Interviewer: The target is a MIP18 family-like domain-containing protein from Parvarchaeum.

Target sequence: MEIKVKEEDVIKGLKQCYDPEIPANIYDLGLVYKIEINGTEVNIVMTLTSPFCPVTDYLVEDIRGKVMDFSGATKVNIDITFDPPWTKDNMTDEARAELGI

Starting nanobody: QVQLQESGGGLVQAGGSLRLSCAASGTISRILAMGWYRQAPGKEREFVAAIDIGGKTKYADSVKGRFTISRDNAKNTVYLQMNSLKPEDTAVYYCAVYTFDRRLNRPPVYWGQGTQVTVSS

This is the structural model for those sequences.
């Protein structure tokens, strides 16, 4: 039986991935701009808190693995963009509570 | 637990050179990258340079051609050779170490306590 990828399961995977400098998950930080699901393929457009992050490749691989594990996706494509740039206003209420702000 | 010891800061005249070093010790699982940030009085901390485990380097535009980052993997030490120093380079320089434990969901960043670099005109 073919597994249908659900956005809610993709989001669960994203919530397991953390920014290297800010101790909150990347989804609640507002780093994820777009999630597209085409069958078992997931396309993610996202940003980083800093364009100078020296561990971007590591973060991308962590995201890919977590999204595949939680959603059953067979392919995950991640596009890193800085347009628009991230600001602290992008955070969810959950991230603000987690950071105590 | 990772502990960072920075050294090599000081006072130098414009056009001079300094070499910073930062040694990481303690319980070190895997260092993905090491780098340097700086913070001048009244300004936000800004990126200076980083080097990853494979030796790939990244530099802020303001220091390209003047600063060189390197690492000694056997000593878990990162160096910043700073040449052609300008008064604008005056700041506290912080070592940053990026580690990863694949069993955890996030790579931690460890910060040194900083070393003062003062460039007089």
């Amino acid at each position: 039986m073919e597994i249908k990828v659900k956005e809610e399961d993709v989001i669960k995977g994203l919530k397991q991935c953390y920014d290297p400098e800010i101790p909150a998950n990347i989804y609640d930080l507002g780093l994820v701009y777009k999630i597209e699901i085409n069958g078992t393929e997931v396309n993610i457009v996202m940003t980083l808190t800093s364009p100078f992050c020296p561990v971007t490749d590591y973060l991308v691989e962590d995201i890919r693995g977590k999204v595949m594990d939680f959603s059953g996706a067979t392919k995950v494509n991640i596009d890193i963009t800085f347009d628009p740039p991230w600001t602290k206003d992008n955070m969810t209420d959950e991230a603000r509570a987690e950071l105590g702000i | 637990q990772v502990q960072l010891q920075e050294s090599g800061g000081g006072l130098v005249q414009a056009g001079g050179s300094l070499r910073l070093s930062c040694a990481a010790s303690g319980t070190i699982s895997r260092i993905l990258a090491m780098g340097w940030y700086r913070q001048a009085p009244g300004k936000e901390r800004e990126f200076v340079a980083a080097i990853d485990i494979g030796g790939k380097t990244k530099y802020a535009d303001s220091v390209k051609g003047r600063f060189t980052i390197s690492r000694d993997n056997a000593k878990n030490t990162v160096y910043l050779q700073m040449n052609s120093l300008k008064p604008e380079d005056t700041a506290v320089y912080y070592c940053a170490v990026y580690t990863f434990d694949r069993r955890l969901n996030r790579p931690p960043v460890y910060w040194g306590q900083g070393t003062q670099v003062t460039v007089s005109s």

Designer: Every structure and binding effect described here is predicted by computation, with none measured in a laboratory.

Interviewer: Numbering each chain sequentially, the first nanobody variant is Ala33Pro+Phe100Gly, in the binding loops CDR1 and CDR3. What happens?

Designer: The modelled interaction gets much weaker, so the starting design remains the baseline. There, binder Ala33 rests against target Pro54 and binder Phe100 against target Tyr58, but the variant cannot be placed reliably. Proline restricts the backbone, while glycine removes an aromatic ring and adds flexibility. Either could be responsible.

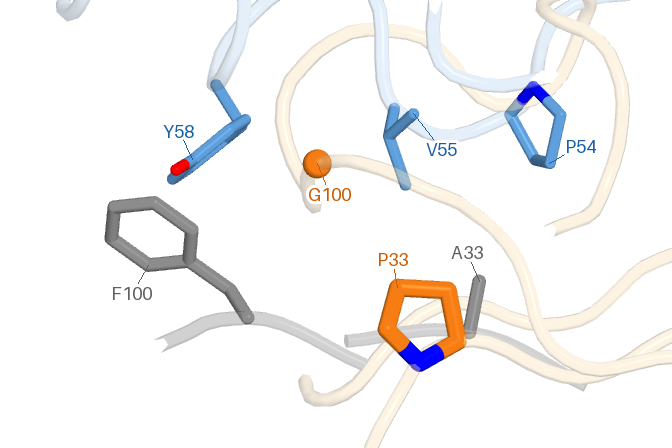
Ala33Pro+Phe100Gly laid onto the baseline pose near target Pro54, Val55 and Tyr58, with old side chains gray, new ones orange and target residues blue. Dashes in these pictures mark polar contacts in a single prediction; the discussion ignores those that don't recur across predictions.

Interviewer: What about Gly54Asp+Lys58Gln, both in CDR2?

Designer: This pair makes the modelled interaction stronger and becomes the baseline. Binder position 54 has no consistent contact before or after. Binder Lys58 lies against target Phe52, whereas glutamine only grazes target Phe52, Cys53 and Pro54. Elsewhere, binder Val109 gains a hydrogen bond between its backbone and that of target Pro20, while binder Pro107 loses its packing on that proline. The new bond may help, but neither mutation can be credited alone.

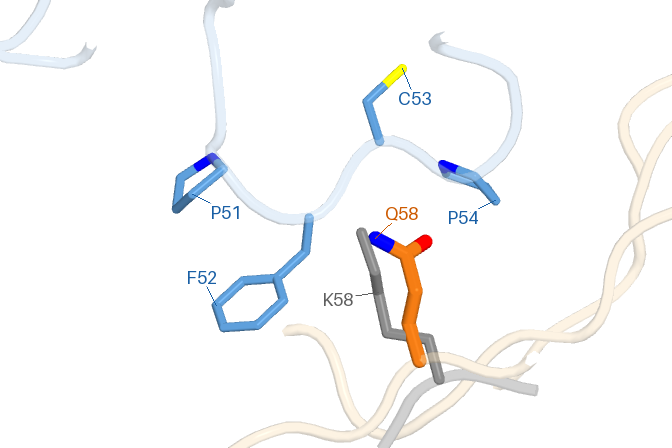
Lys58Gln beside target Pro51, Phe52, Cys53 and Pro54.

Interviewer: How does Leu32Val in CDR1 fare?

Designer: It gives a weaker modelled interaction, so leucine stays. Binder Leu32 sits against target Val55 and Tyr58, and with valine no dependable pose emerges. Valine is also hydrophobic, but it is shorter and branches closer to the backbone, so it may fail to reach that surface.

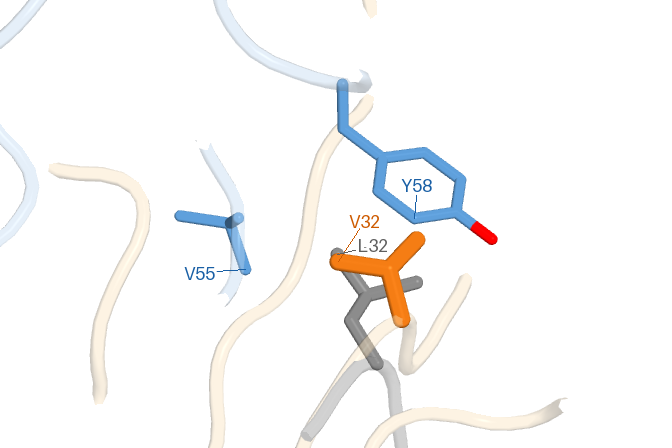
Leu32Val with target Val55 and Tyr58.

Interviewer: And Tyr98Leu, in CDR3?

Designer: The modelled interaction becomes far weaker, and the mutation is dropped. Binder Tyr98 packs against target Pro20, Pro54 and Val55 and hydrogen-bonds to target Glu21, bridging two loops. The leucine variant has no trustworthy placement. Flat aromatic rings pair well with proline rings, and leucine probably cannot replace that broad face. It also lacks the hydroxyl.

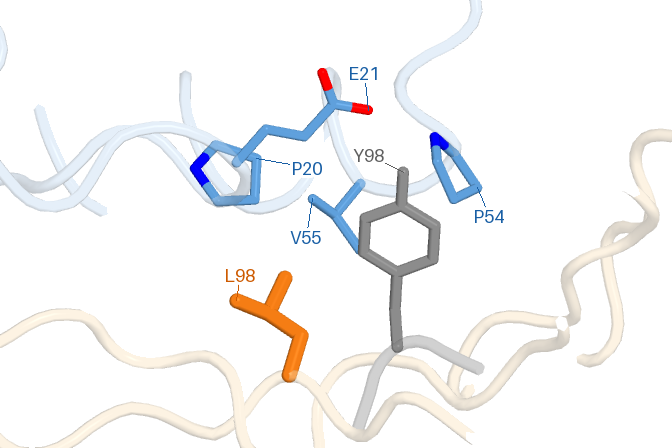
Tyr98Leu among target Pro20, Glu21, Pro54 and Val55.

Interviewer: Back in CDR1, what does Ala33Val do?

Designer: It weakens the modelled interaction, and alanine is retained. Alanine touches target Pro54, while valine meets target Val55 and Tyr58 in a shifted pose. Binder Phe47 and Gln58 gain contacts with target Pro54. However, binder Leu32 leaves target Val55, binder Arg106 leaves target Tyr18, and binder Tyr98 loses its hydrogen bond to target Glu21. The extra bulk seems to push the nanobody into a less favorable position.

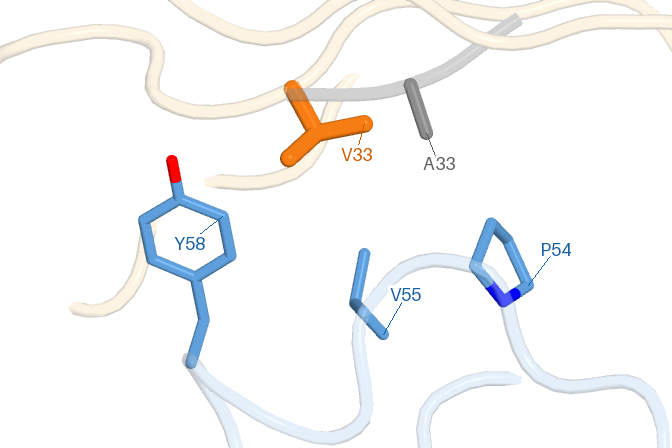
Ala33Val near target Pro54, Val55 and Tyr58.

Interviewer: What comes of Pro108Lys in CDR3?

Designer: The modelled interaction gets stronger, and Lys108 joins the baseline. Old and new side chains alike only brush target Pro20. The gains lie elsewhere: binder Lys56 forms a salt bridge with target Asp57, and binder Pro107 settles against target Pro20 again. Removing one of two consecutive prolines may let the loop adjust, so the benefit need not come from lysine's charge.

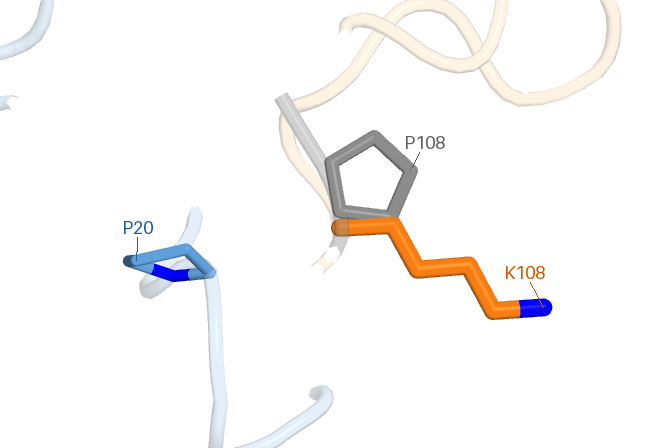
Pro108Lys beside target Pro20.

Interviewer: How about Tyr98Arg?

Designer: A much weaker modelled interaction results, so tyrosine stays. In this baseline, binder Tyr98 lies against target Pro20, Pro54 and Val55, while the arginine variant's pose is uncertain. Arginine has ample length, but a flexible, charged side chain is probably a poor match for this nonpolar patch.

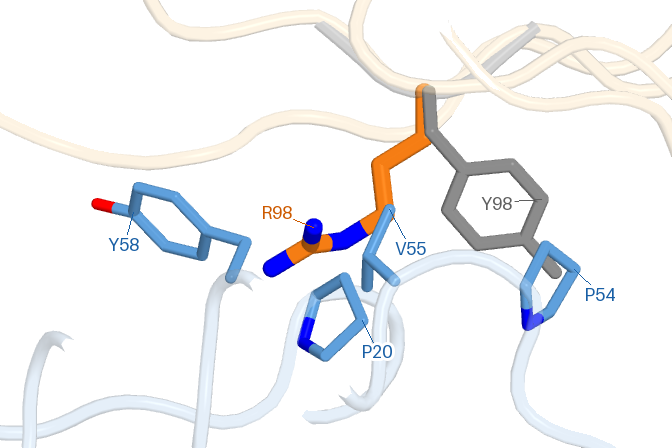
Tyr98Arg laid onto the baseline pose, with target Pro20, Pro54, Val55 and Tyr58.

Interviewer: What is the effect of Tyr59Arg in CDR2?

Designer: The modelled interaction is essentially unchanged, and the baseline stands. Either residue makes only glancing contact with target Phe52. This binder position appears peripheral enough to accept a positive charge without gaining anything from it.

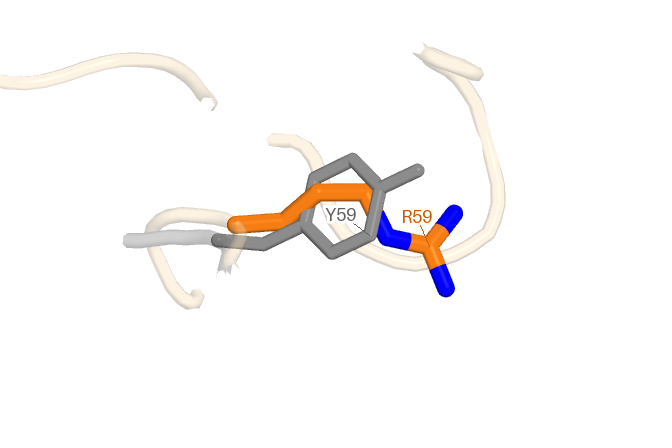
Tyr59Arg, with no target residue close enough to be drawn.

Interviewer: And at its neighbor, Gln58Leu?

Designer: That leaves the modelled interaction about level, so glutamine is kept. In the current baseline, binder Gln58 hydrogen-bonds to the backbone of target Cys53. Leucine's side chain cannot make that bond and leans on target Phe52 instead. A polar contact may simply be traded for a hydrophobic one of similar worth.

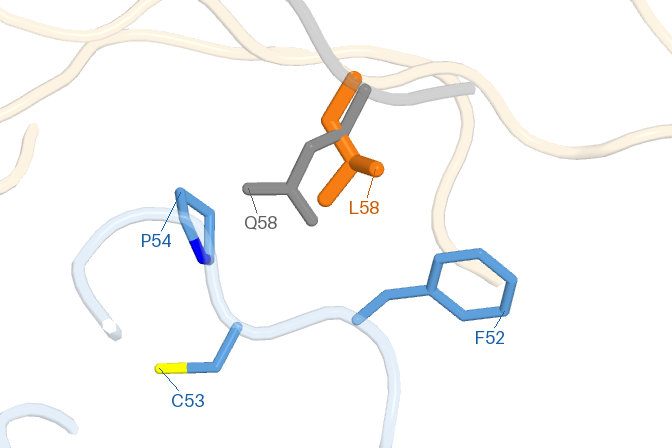
Gln58Leu with target Phe52, Cys53 and Pro54.

Interviewer: What happens with Phe100Tyr+Lys108Val in CDR3?

Designer: There is little change in the modelled interaction, and neither mutation is carried forward. Both aromatic residues at binder position 100 rest against target Tyr58, and both residues at binder position 108 merely skim target Pro20. Keeping the ring preserves the contact, and the result fits the idea that lysine's charge is dispensable.

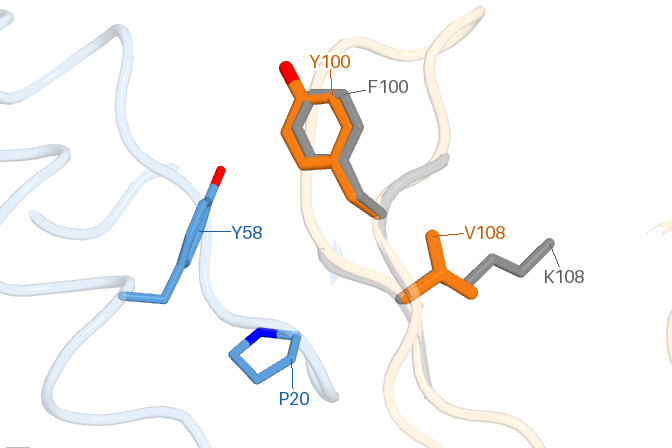
Phe100Tyr+Lys108Val with target Pro20 and Tyr58.

Interviewer: How does Arg30Trp in CDR1 turn out?

Designer: The modelled interaction stays about the same, as a result of which arginine remains. Binder Arg30 hardly reaches target Tyr58, and tryptophan finds no lasting contact. A large hydrophobic ring presumably offers little without a surface to lie against.

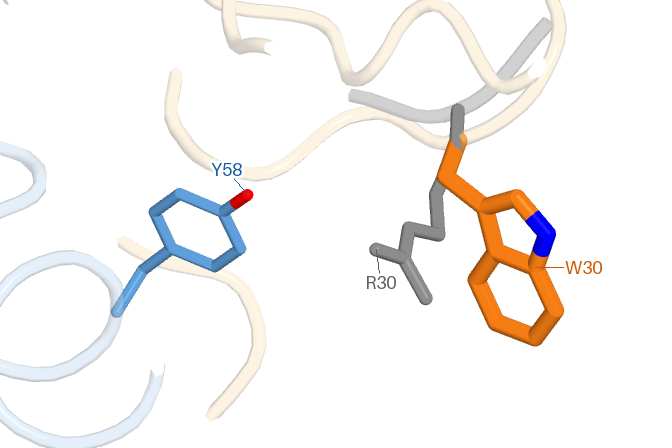
Arg30Trp with target Tyr58.

Interviewer: What about Val109Ala in CDR3?

Designer: With alanine the modelled interaction gets weaker, so valine stays. The backbone hydrogen bond to target Pro20 survives, but the packing against target Glu21 disappears. Glutamate has a nonpolar stretch beneath its charged tip, and alanine is probably too small to cover it. This position seems to contribute through both backbone and side chain.

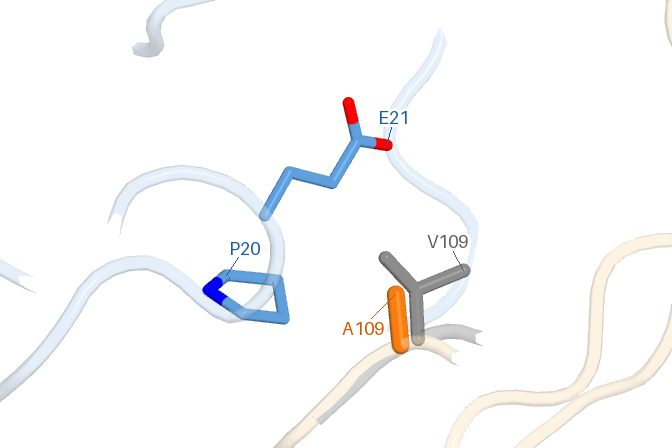
Val109Ala beside target Pro20 and Glu21.

Interviewer: And Leu32Asp+Tyr98Ser, across CDR1 and CDR3?

Designer: Together they make the modelled interaction far weaker, and both are discarded. In the baseline, binder Leu32 covers target Val55 and Tyr58, and binder Tyr98 covers target Pro20, Pro54 and Val55. No reliable pose is found for the variant. A charged aspartate and a small polar serine probably leave this hydrophobic surface without a partner, though their shares of the loss cannot be separated.

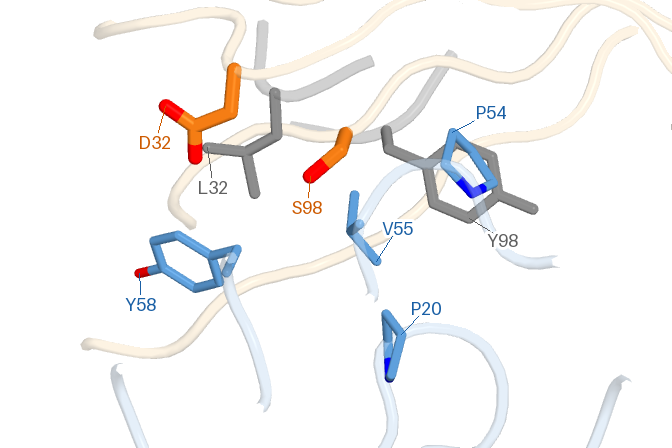
Leu32Asp+Tyr98Ser near target Pro20, Pro54, Val55 and Tyr58.

Interviewer: What does Pro107Ile do in CDR3?

Designer: It strengthens the modelled interaction and gives a new baseline. Proline contacts target Tyr18, Pro20 and Tyr58. Isoleucine gives up the first, keeps the other two and reaches Leu59 in a target helix. Binder Asp52 and Ile53 also move against target Tyr58, with Asp52 forming a hydrogen bond there and no longer sitting near the like charge of target Asp57. Meanwhile, binder Leu32 loses target Val55, and binder Phe100 loses target Tyr58. Isoleucine's hydrophobic reach plausibly helps, as may the wider rearrangement.

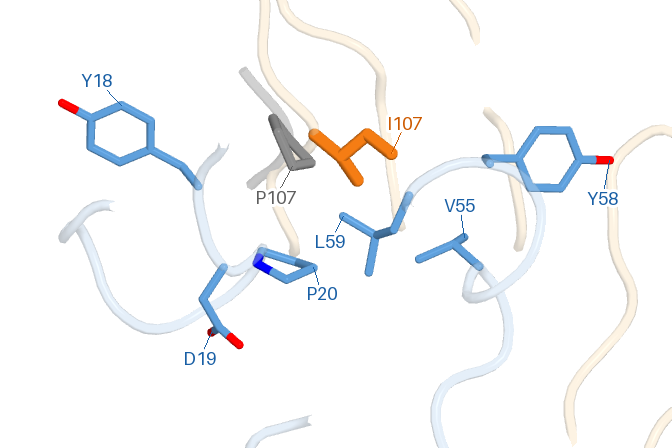
Pro107Ile among target Tyr18, Pro20, Tyr58 and Leu59.

Interviewer: How does Asp52Asn+Lys108Val, in CDR2 and CDR3, compare?

Designer: The modelled interaction holds roughly steady, and the baseline is kept. Binder Asp52 packs against and hydrogen-bonds to target Tyr58, whereas asparagine only grazes target Pro54 and Tyr58. Binder position 108 still just brushes target Pro20. The salt bridge from binder Lys56 to target Asp57 also goes. The contacts do not explain why these losses cost so little.

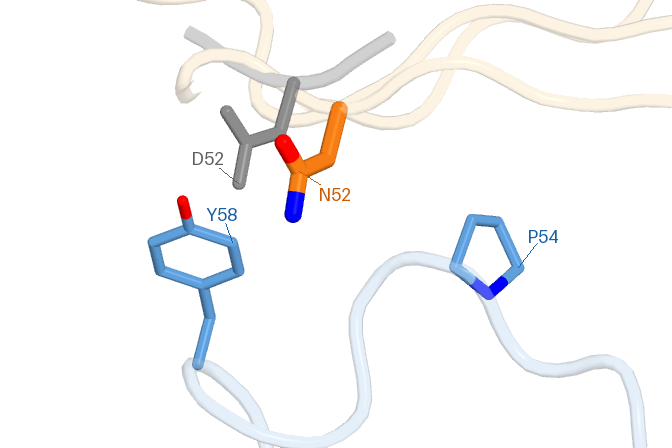
Asp52Asn, from the paired variant, with target Pro54 and Tyr58.

Interviewer: What about Ala50Ile+Tyr98Leu, in the same two loops?

Designer: The modelled interaction gets much weaker, so neither is adopted. Binder position 50 stays against target Pro54, but leucine at binder position 98 meets target Val55 and Tyr58 and misses both prolines. As the pose shifts, binder Phe47 moves from target Phe52 to Pro54, binder Arg45 loses its salt bridge to target Glu21, and binder Asp52 loses its hydrogen bond to target Tyr58. A new hydrogen bond from binder Arg106 to target Tyr18 and packing of binder Ile107 against target Asp62 evidently do not compensate. Tyr98Leu is a likely cause, given its effect alone on an earlier baseline, but Ala50Ile may contribute.

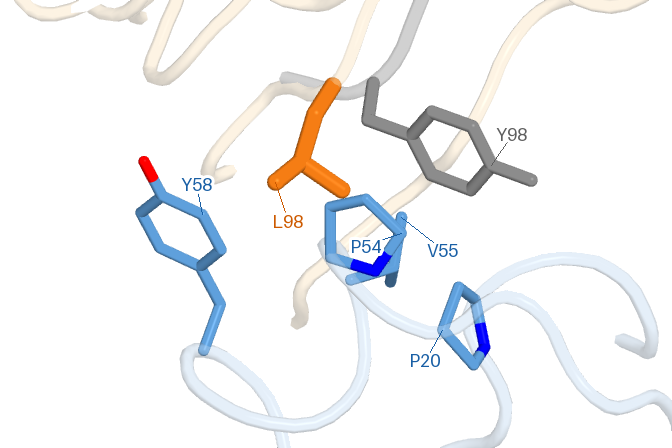
Tyr98Leu with target Pro20, Pro54, Val55 and Tyr58.

Interviewer: And Asp52Asn by itself?

Designer: It makes no appreciable difference to the modelled interaction, and aspartate stays. Again the hydrogen bond and packing with target Tyr58 give way to faint contact with target Pro54 and Tyr58, and binder Lys56 loses its salt bridge to target Asp57. These contacts appear dispensable, however attractive they look in a structure.

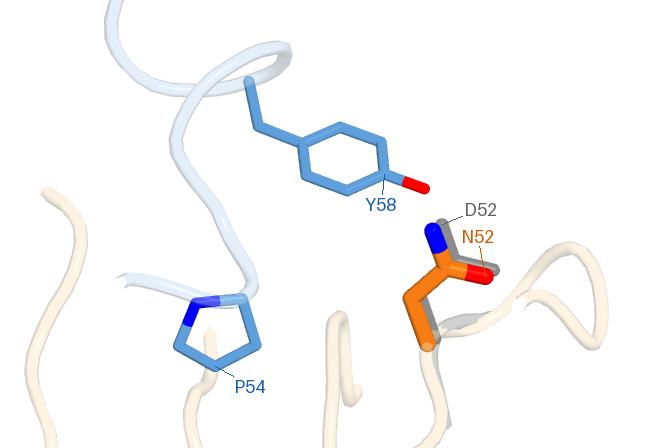
Asp52Asn beside target Pro54 and Tyr58.

Interviewer: What follows from Tyr59Asp+Arg106Leu, in CDR2 and CDR3?

Designer: The modelled interaction comes out weaker, and the baseline is unchanged. Binder position 59 has no persistent contact either way, and leucine at binder position 106 lies against target Tyr18 as arginine does. Binder Leu32 regains target Val55, while binder Asp52 loses its hold on target Tyr58. Since Asp52Asn tolerates a similar loss, the contacts offer no clear explanation. Both mutations make the binder more negative, which might be unfavorable near the target's acidic residues.

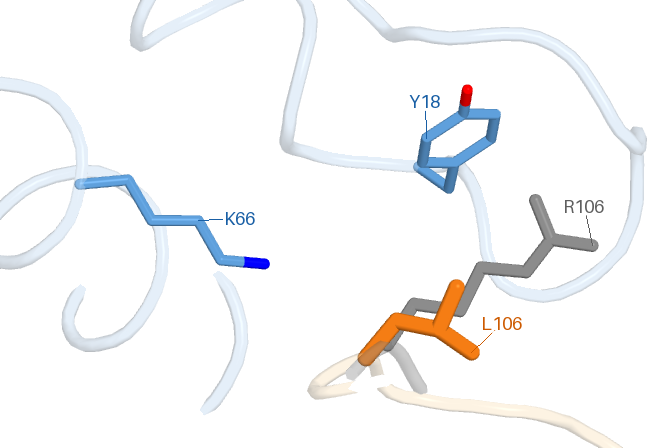
Arg106Leu with target Tyr18 and Lys66.

Interviewer: Which design is best overall?

Designer: The one carrying Gly54Asp+Lys58Gln+Pro107Ile+Pro108Lys. Its modelled interaction is much stronger than the starting design's, and its interface is predicted with confidence.

Final sequence: QVQLQESGGGLVQAGGSLRLSCAASGTISRILAMGWYRQAPGKEREFVAAIDIDGKTQYADSVKGRFTISRDNAKNTVYLQMNSLKPEDTAVYYCAVYTFDRRLNRIKVYWGQGTQVTVSS

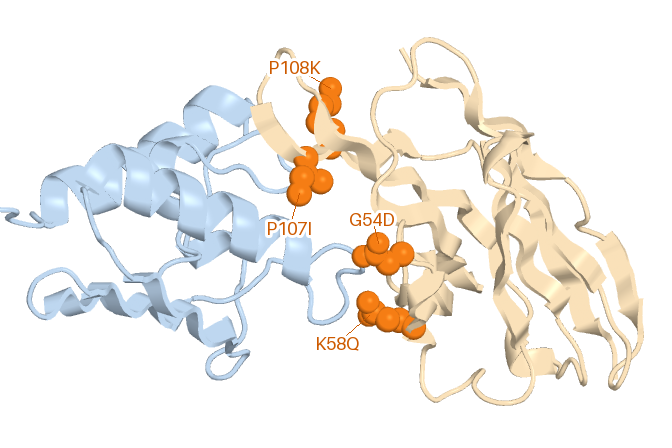
The whole final complex, with the target pale blue, the binder pale orange and side chains that differ from the start as orange spheres.

Interviewer: What does this target want from a binder?

Designer: The predictions favor hydrophobic coverage of target Pro20, Pro54, Val55, Tyr58 and Leu59. On the binder, that means tyrosine at 98 to span the two target loops, leucine at 32 against target Tyr58, and isoleucine at 107 to reach target Leu59. Binder position 109 is best served by valine, which adds packing against target Glu21 to its backbone bond with target Pro20. A small alanine is favored at binder position 33, and lysine over proline at 108, where valine also appears acceptable.

Polar contacts surround this core, including binder Arg45 with target Glu21 and binder Asp54 with target Tyr58, though no variant isolates their worth. Binder positions 30, 52, 58, 59 and 100 each tolerate a substitution without predicted gain. The predictions argue against replacing binder Tyr98 with aliphatic or charged residues, shortening Leu32 or Val109, or enlarging Ala33. More tentatively, they discourage adding negative charge at binder position 59 while removing positive charge at 106.